The starting design is a 117-residue nanobody (VHH) modelled against an integrase DNA-binding domain-containing protein from Neisseriaceae. It sits across a largely hydrophobic surface formed by target helices and the neighbouring strands.

Target sequence: MPLNDRQIKNAKPAETGKKTKMFDGGGLYLEVTPAGGKVFRLKYRIDGKEKTFTIGKYPTISLVEARQAAENARCLLVSPPYFYIQPFVYK

Starting nanobody: QLQLVESGGGLVQAGGSLRLSCTASGSTEAMGWFRQGPGKEREFVASITILNDRTYYVDSVKGRFTISRDNAKNTLYLQMNSLKSEDTAVYYCAAIGSLLRLEYDHWGKGTRVTVSS

Structure prediction before any mutation:
């Protein structure tokens, strides 16, 4: 189930003192630390091995921004930089 | 603020080699080299994607140039071999600084490479 802003705002540390993960889909999740910090992370695979990339802290990074960053990361993983290296765009 | 500082440019004879370096002051998602020759538009040379270390090259430098990165030093390199006069240009280090805007949005001041015949 995708996340919504209410779920993220109301997310609390687990009583166990362990970090928890709340998944939005496509490898994007919110990690809630024992101290109450909320960090968006992206889970992805390289050569069959799972890797994790840190996007940024909520609320500095919004859910909308985290979803955009996850999509852009997936694009970088599978696409040549041709889409991002357009000569007339960098002006 | 992410800053990129290039070094390693100079005068070299045709057939020679030169290694460019670029140190980034912060994290990047991709880094690359662009160049601008006399009277020409800036063109892509090579890039590396940090997430998977995948590299890309413009056709004219394939087999001659090698891009690499030292993660511990946050430094990008361009090894340029078998240099030709058409490689004469100012070489710019560039970076995609954030996944929020997927574009090369940070640029160094450039380092001049002159290849003499």
């Amino acid at each position: 189930m995708p996340l919504n802003d209410r779920q993220i705002k109301n997310a609390k540390p687990a009583e166990t003192g362990k970090k928890t993960k709340m998944f939005d889909g496509g490898g994007l999740y919110l990690e809630v630390t024992p101290a109450g910090g909320k960090v968006f992370r992206l889970k992805y695979r390289i050569d069959g091995k799972e890797k994790t990339f840190t996007i940024g802290k909520y609320p500095t990074i919004s859910l909308v921004e985290a979803r955009q960053a996850a999509e852009n990361a997936r694009c970088l993983l599978v696409s040549p930089p041709y889409f991002y290296i357009q000569p007339f765009v960098y002006k | 603020q992410l800053q990129l500082v290039e070094s390693g440019g100079g005068l070299v004879q045709a057939g020679g080699s030169l290694r460019l370096s670029c140190t980034a002051s912060g994290s990047t998602e991709a880094m690359g080299w662009f160049r601008q020759g006399p009277g020409k538009e800036r063109e892509f040379v090579a890039s590396i994607t940090i997430l998977n270390d995948r590299t890309y090259y413009v056709d004219s430098v394939k087999g001659r140039f090698t891009i690499s990165r030292d993660n511990a030093k946050n430094t990008l390199y361009l090894q340029m071999n078998s240099l030709k006069s058409e490689d004469t240009a100012v070489y710019y280090c560039a970076a995609i600084g954030s996944l929020l805007r997927l574009e090369y949005d940070h640029w160094g001041k450039g380092t001049r490479v002159t290849v003499s015949s």

Residues are numbered sequentially along each chain, not by an antibody scheme. Binder Leu51 lies against target Tyr44, Phe53, Ala73 and Leu77, while binder Leu99 and Leu102 cover a stretch that includes target Ala69, Asn72 and Leu76. All structures and binding effects described here are computational estimates, and experiments would be needed to confirm them. Each trial modifies the parent sequence, the best design so far, and its replacements are carried forward only if predicted binding improves.

In trial 1, Thr49→Asn and Tyr56→Phe make a poorer predicted binder. In the parent sequence, Thr49 touches target Leu76 and Tyr56 rests on target Pro80 and Pro81. The variant cannot be placed with confidence, so the effects of the new amide and the missing ring hydroxyl remain unknown.

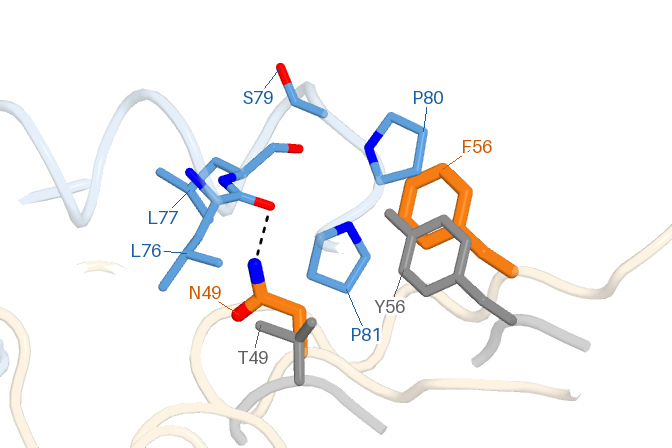
Thr49→Asn and Tyr56→Phe near target Leu76, Pro80 and Pro81, with old side chains gray, new ones orange and target residues blue. Here and below, any dashes link polar atoms that lie close in one sampled model; the description keeps to bonds found in a majority of the models.

Trial 2 introduces Leu99→Trp and Leu100→Ile, and predicted affinity decreases. Leu99 normally contacts target Phe53, Ala69 and Ala73, and Leu100 meets target Glu65. An indole may be too bulky at position 99, but there is no reliable model of the complex to check this.

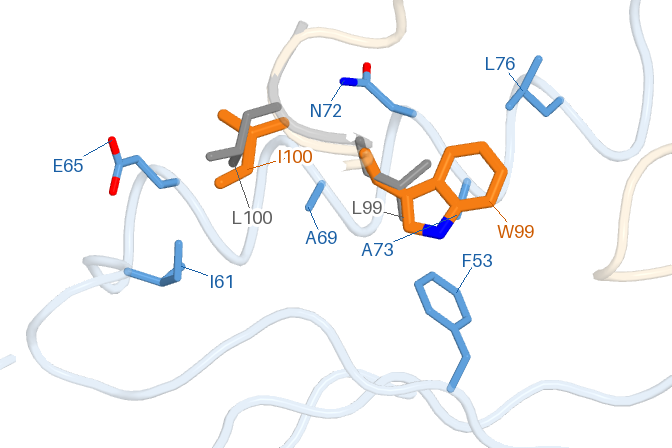
Leu99→Trp and Leu100→Ile beside target Phe53, Glu65, Ala69 and Ala73.

With Leu51→Phe and Tyr104→Val in trial 3, predicted binding is weaker. Leu51 combines its hydrophobic contacts with a backbone hydrogen bond to target Tyr44, and Tyr104 reaches target Ile85. Enlarging the first or shortening the second could disturb the fit, although the variant's binding geometry is uncertain.

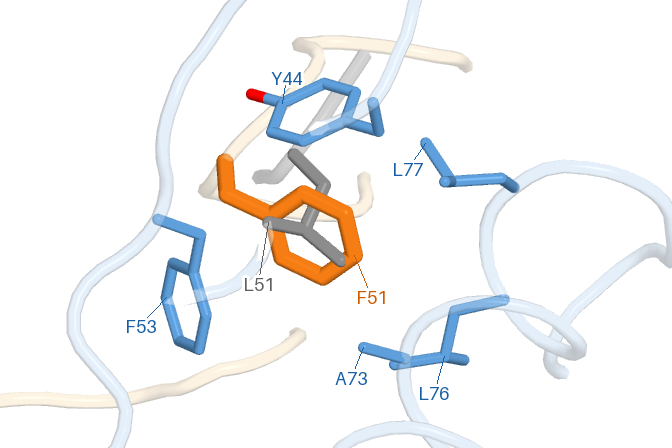
Leu51→Phe among target Tyr44, Phe53, Ala73 and Leu77.

Trial 4 pairs Ile96→Met with Tyr104→Phe, and predicted affinity rises. Ile96 only grazes target Leu76 and Tyr84, whereas the longer, flexible methionine settles against target Leu76 and Pro81. The ring at 104, now without its hydroxyl, moves from target Ile85 to Pro81. Better coverage of this nonpolar patch may explain the gain, and both replacements enter the parent sequence.

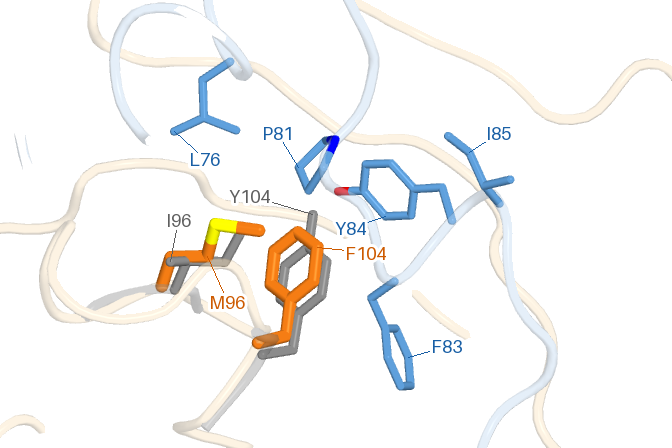
Ile96→Met and Tyr104→Phe with target Leu76, Pro81, Tyr84 and Ile85.

In trial 5, Ser47→Tyr, Met96→Ile and Leu102→Val give a far poorer predicted binder. Ser47 has no stable target contact in the parent sequence, but Met96 and Leu102 both touch target Leu76. Shorter, β-branched side chains could uncover that residue, and tyrosine could add crowding. No dependable pose is available to distinguish these possibilities.

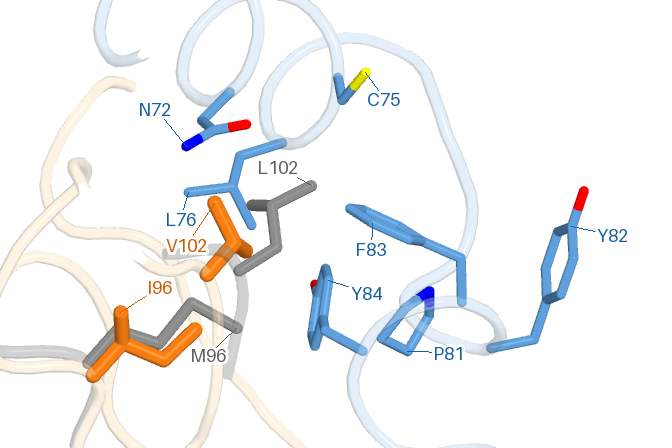
Met96→Ile and Leu102→Val near target Asn72, Leu76 and Pro81.

Trial 6 tests Thr49→Tyr and Leu99→Tyr, and predicted affinity falls sharply. The original residues lie against the target helix, Thr49 at target Leu76 and Leu99 at target Ala69 and Ala73. Two large rings may be hard to accommodate there, though the modelling yields no trustworthy arrangement.

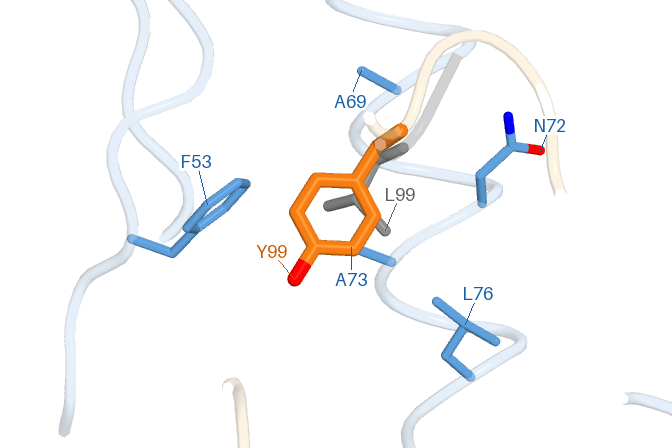
Leu99→Tyr beside target Phe53, Ala69, Asn72 and Ala73.

With Glu29→Met and Met96→Phe in trial 7, predicted affinity increases. Glu29 touches only target Phe53, while the uncharged methionine also reaches target Asn72, Ala73 and Leu76. Phe96 keeps target Leu76 and Pro81 and adds Tyr84. The extra packing appears to outweigh losses elsewhere, including the hydrogen bond from binder Asn52 to the backbone of target Leu77. Both replacements are kept, though their separate contributions are unknown.

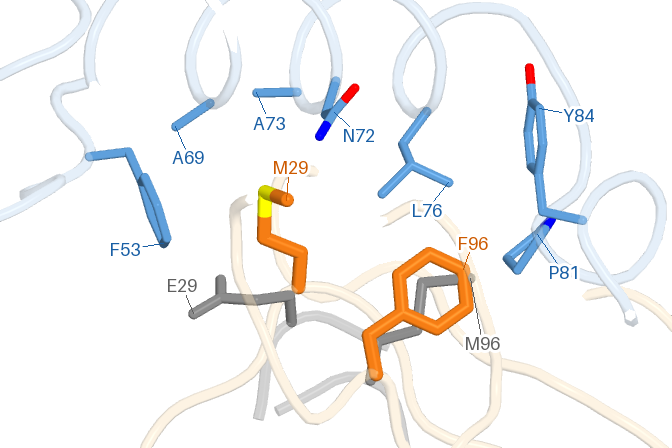
Glu29→Met and Met96→Phe with target Phe53, Ala73, Leu76 and Tyr84.

Trial 8 combines Tyr56→Phe and Leu100→Tyr, and predicted binding is weaker. Tyr56 spans target Pro80, Pro81 and Tyr82, but phenylalanine makes only marginal contact with Pro81. Tyr100 retains the leucine's contacts with target Glu65 and Gln68 and its backbone hydrogen bond to target Asn72. The visible loss is therefore at position 56, although the trial does not isolate it.

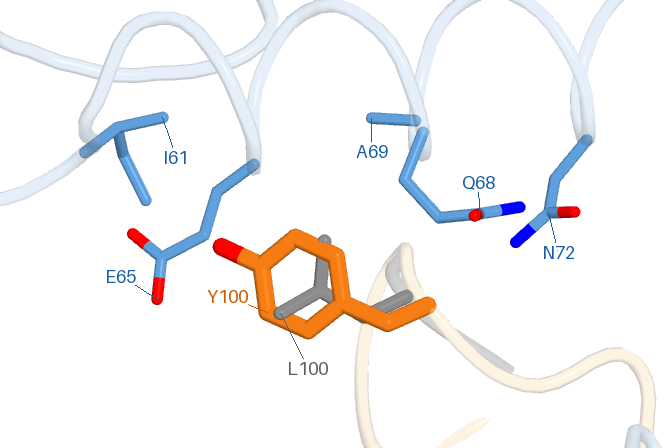
Leu100→Tyr near target Glu65, Gln68 and Asn72.

In trial 9, Met29→Glu and Phe96→Ile restore two starting residues, and predicted affinity decreases. Glutamate again touches only target Phe53, and isoleucine loses target Tyr84 while scarcely reaching Leu76 and Pro81. The hydrogen bond from binder Asn52 returns but seems not to compensate, consistent with broad hydrophobic coverage mattering more here.

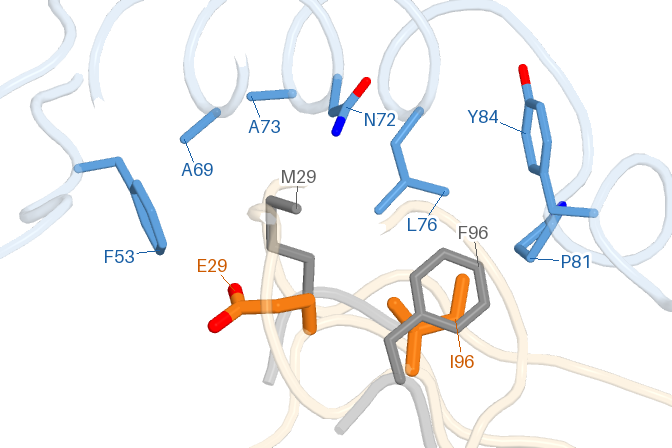
Met29→Glu and Phe96→Ile with target Phe53, Leu76, Pro81 and Tyr84.

Phe96→Ile, Glu103→Arg and Phe104→Tyr yield a poorer predicted binder in trial 10. Position 96 gives up target Leu76 and Pro81, keeping only Tyr84, and arginine loses the hydrogen bond that Glu103 makes to target Gln86. Tyr104 gains a backbone-to-backbone hydrogen bond with target Tyr84, apparently too little to offset these losses.

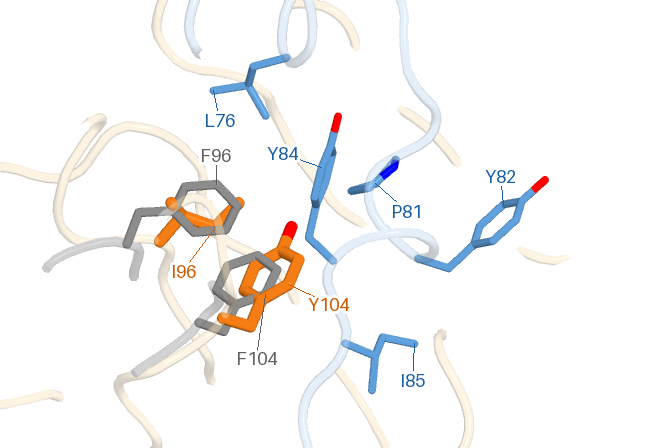
Phe96→Ile and Phe104→Tyr beside target Leu76, Pro81 and Tyr84.

Trial 11 introduces Ser47→Ala and Leu102→Phe, and predicted affinity falls. Alanine loses the contact that Ser47 now makes with target Pro81, while Phe102 meets the same target residues as leucine: Asn72, Cys75, Leu76 and Tyr84. Binder Thr49 also leaves target Leu76, and binder Phe96 leaves target Pro81, suggesting that the pair disturbs neighbouring packing.

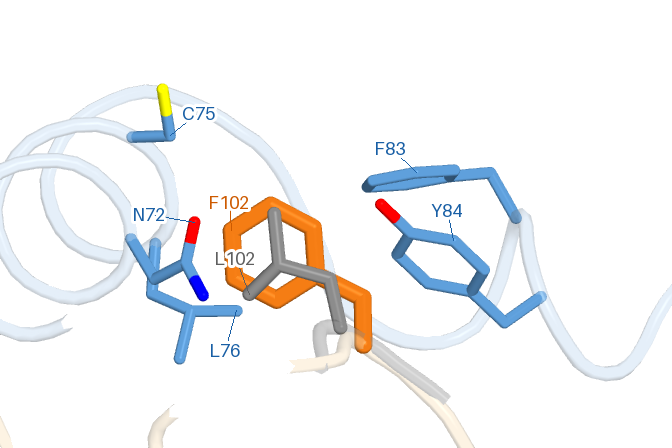
Leu102→Phe among target Asn72, Cys75, Leu76 and Tyr84.

Trial 12 applies Phe96→Ile and Phe104→Tyr alone, and predicted binding is again weaker, so a loss occurs even with Glu103 intact. Tyr104 preserves the contacts with target Pro81 and Ile85. Ile96, however, only brushes target Leu76 and Pro81, and binder Met29 loses target Ala73 and Leu76. Removal of the ring at 96 is the more plausible cause.

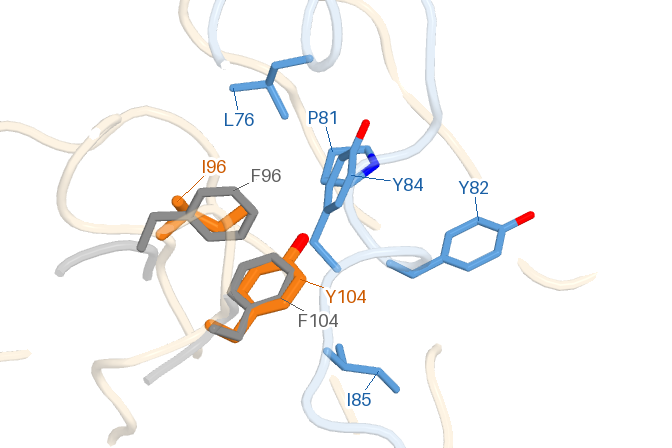
Phe96→Ile and Phe104→Tyr near target Leu76, Pro81 and Ile85.

With Thr49→Ser and Leu102→Tyr in trial 13, predicted affinity decreases substantially. Serine lacks threonine's methyl group and hardly reaches target Leu76. Tyr102 exchanges target Tyr84 for Pro81, and binder Leu100 loses its backbone hydrogen bond to target Asn72. Looser packing at 49 and a disturbed loop around 102 could both contribute.

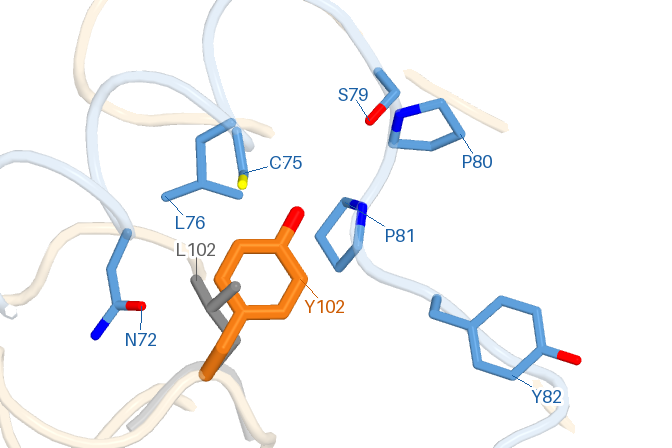
Leu102→Tyr with target Asn72, Cys75, Leu76 and Pro81.

Trial 14 combines Thr49→Asn, Leu99→Gly and Leu100→Tyr, giving a better predicted binder. The pose shifts, and Asn49 adds a hydrogen bond to the backbone of target Leu76 while still lying against it. Gly99 gives up the leucine's contacts with target Phe53 and Ile55. Tyr100 leaves target Glu65 and Gln68 to cover Phe53, Ile55 and Ala69, and forms a hydrogen bond to the Ile55 backbone.

Removing the side chain at 99 probably opens space that tyrosine cannot enter in trial 8. Asn49 and Tyr100 each appear in an earlier, weaker variant, showing why a residue should not be dismissed after one combination. All three replacements join the parent sequence.

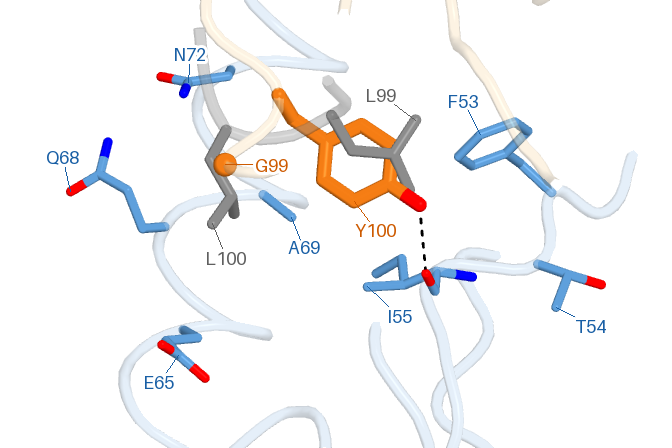
Leu99→Gly and Leu100→Tyr beside target Phe53, Ile55, Ala69 and Asn72.

In trial 15, Tyr56→His, Leu102→Ile and Phe104→Leu make predicted binding much weaker. His56 no longer holds target Pro81 and Ile85, and Leu104 loses target Tyr84. Ile102 keeps target Asn72 but not Cys75 or Leu76. All three positions shed nonpolar contacts, which likely accounts for the size of the loss.

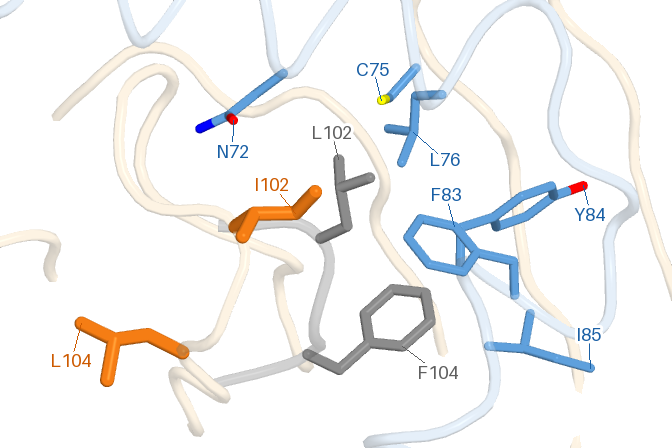
Leu102→Ile and Phe104→Leu near target Asn72, Cys75, Leu76 and Tyr84.

Trial 16 tests Asn52→Leu and Phe104→Ser, and predicted affinity falls steeply. Although more hydrophobic, Leu52 only skims target Ile46 and Leu77, against which asparagine fits closely. The small, polar Ser104 loses target Tyr84, as does binder Phe96 in the shifted pose. The disruption thus appears to spread beyond the replaced residues.

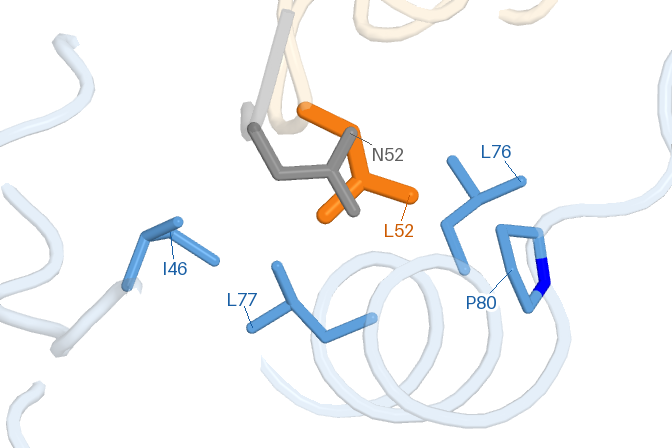
Asn52→Leu with target Ile46, Leu76 and Leu77.

With Tyr56→Phe and Tyr100→Met in trial 17, predicted affinity is essentially unchanged, and the parent sequence is retained. Phe56 keeps target Pro81 and Ile85. Met100 preserves the backbone hydrogen bond to target Asn72 but leaves target Phe53, Ile55 and Ala69 for Glu65 and Gln68. The contacts do not explain why losing the tyrosine's interactions costs so little.

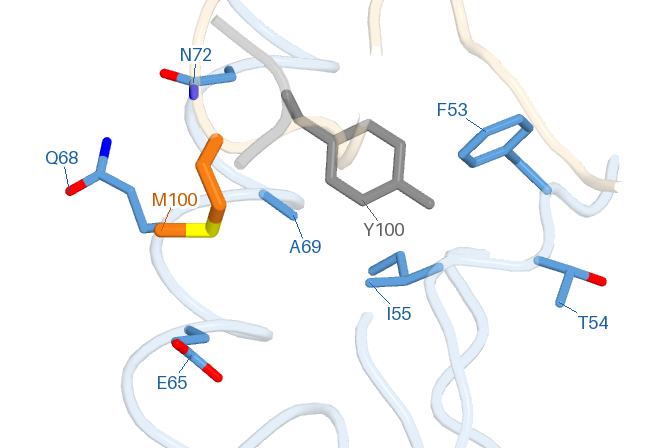
Tyr100→Met among target Phe53, Ile55, Glu65 and Gln68.

In trial 18, Phe96→Trp and Gly99→Ser produce a much poorer predicted binder. Tryptophan keeps target Leu76 but trades Tyr84 for Phe83, and serine gains a backbone hydrogen bond to target Asn72. These modest contact changes do not explain so large a loss. The indole may be oversized, or the loop may now depend on glycine's flexibility.

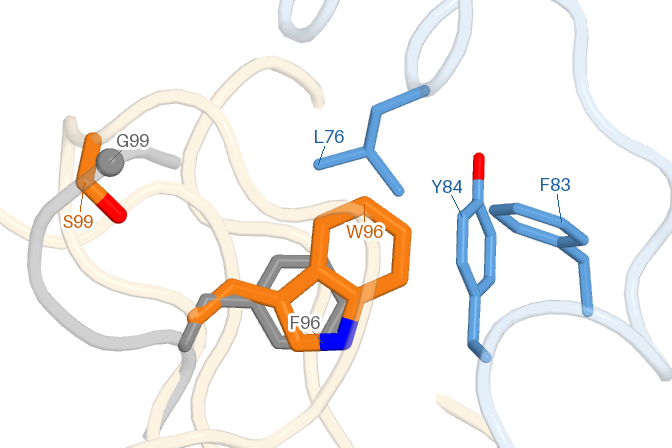
Phe96→Trp and Gly99→Ser with target Leu76, Phe83 and Tyr84.

The best design is the one from trial 14, which differs from the start by Glu29→Met, Thr49→Asn, Ile96→Phe, Leu99→Gly, Leu100→Tyr and Tyr104→Phe. Its predicted binding is far stronger than that of the starting design, and its interface is modelled with moderate confidence.

Final nanobody: QLQLVESGGGLVQAGGSLRLSCTASGSTMAMGWFRQGPGKEREFVASINILNDRTYYVDSVKGRFTISRDNAKNTLYLQMNSLKSEDTAVYYCAAFGSGYRLEFDHWGKGTRVTVSS

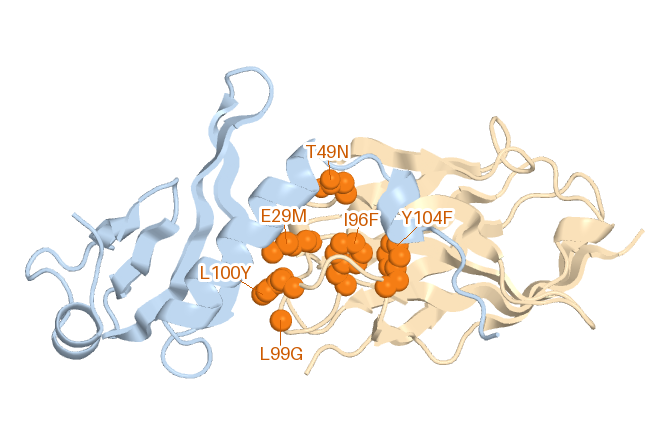
The final complex, with the target pale blue, the binder pale orange and side chains that differ from the start as orange spheres.

For this target, the predictions favor well-fitted hydrophobic coverage from target Phe53 across Ala73 and Leu76 to Tyr84. On the strand side, binder Leu51 supplies packing and a backbone hydrogen bond to target Tyr44, and a flexible, nonpolar Met29 covers more than glutamate does. Binder Phe96, Leu102 and Phe104 together cover target Leu76 and Tyr84, while a tyrosine or phenylalanine ring at binder position 56 lies on target Pro81 and Ile85 in the final pose. Binder Asn49 and Asn52 provide compact polar side chains beside target Leu76 and Leu77. Binder Gly99 is favored in combination with a large residue at 100, where tyrosine and methionine appear comparable.

The predictions disfavor variants that return binder position 96 to isoleucine, remove the ring at 104, exchange Leu102 for a β-branched or aromatic residue, or place bulky rings at 99. More bulk does not reliably help, as the variants with Phe51 and Trp96 suggest. Because every trial changes several residues, these preferences apply most securely to the combinations tested.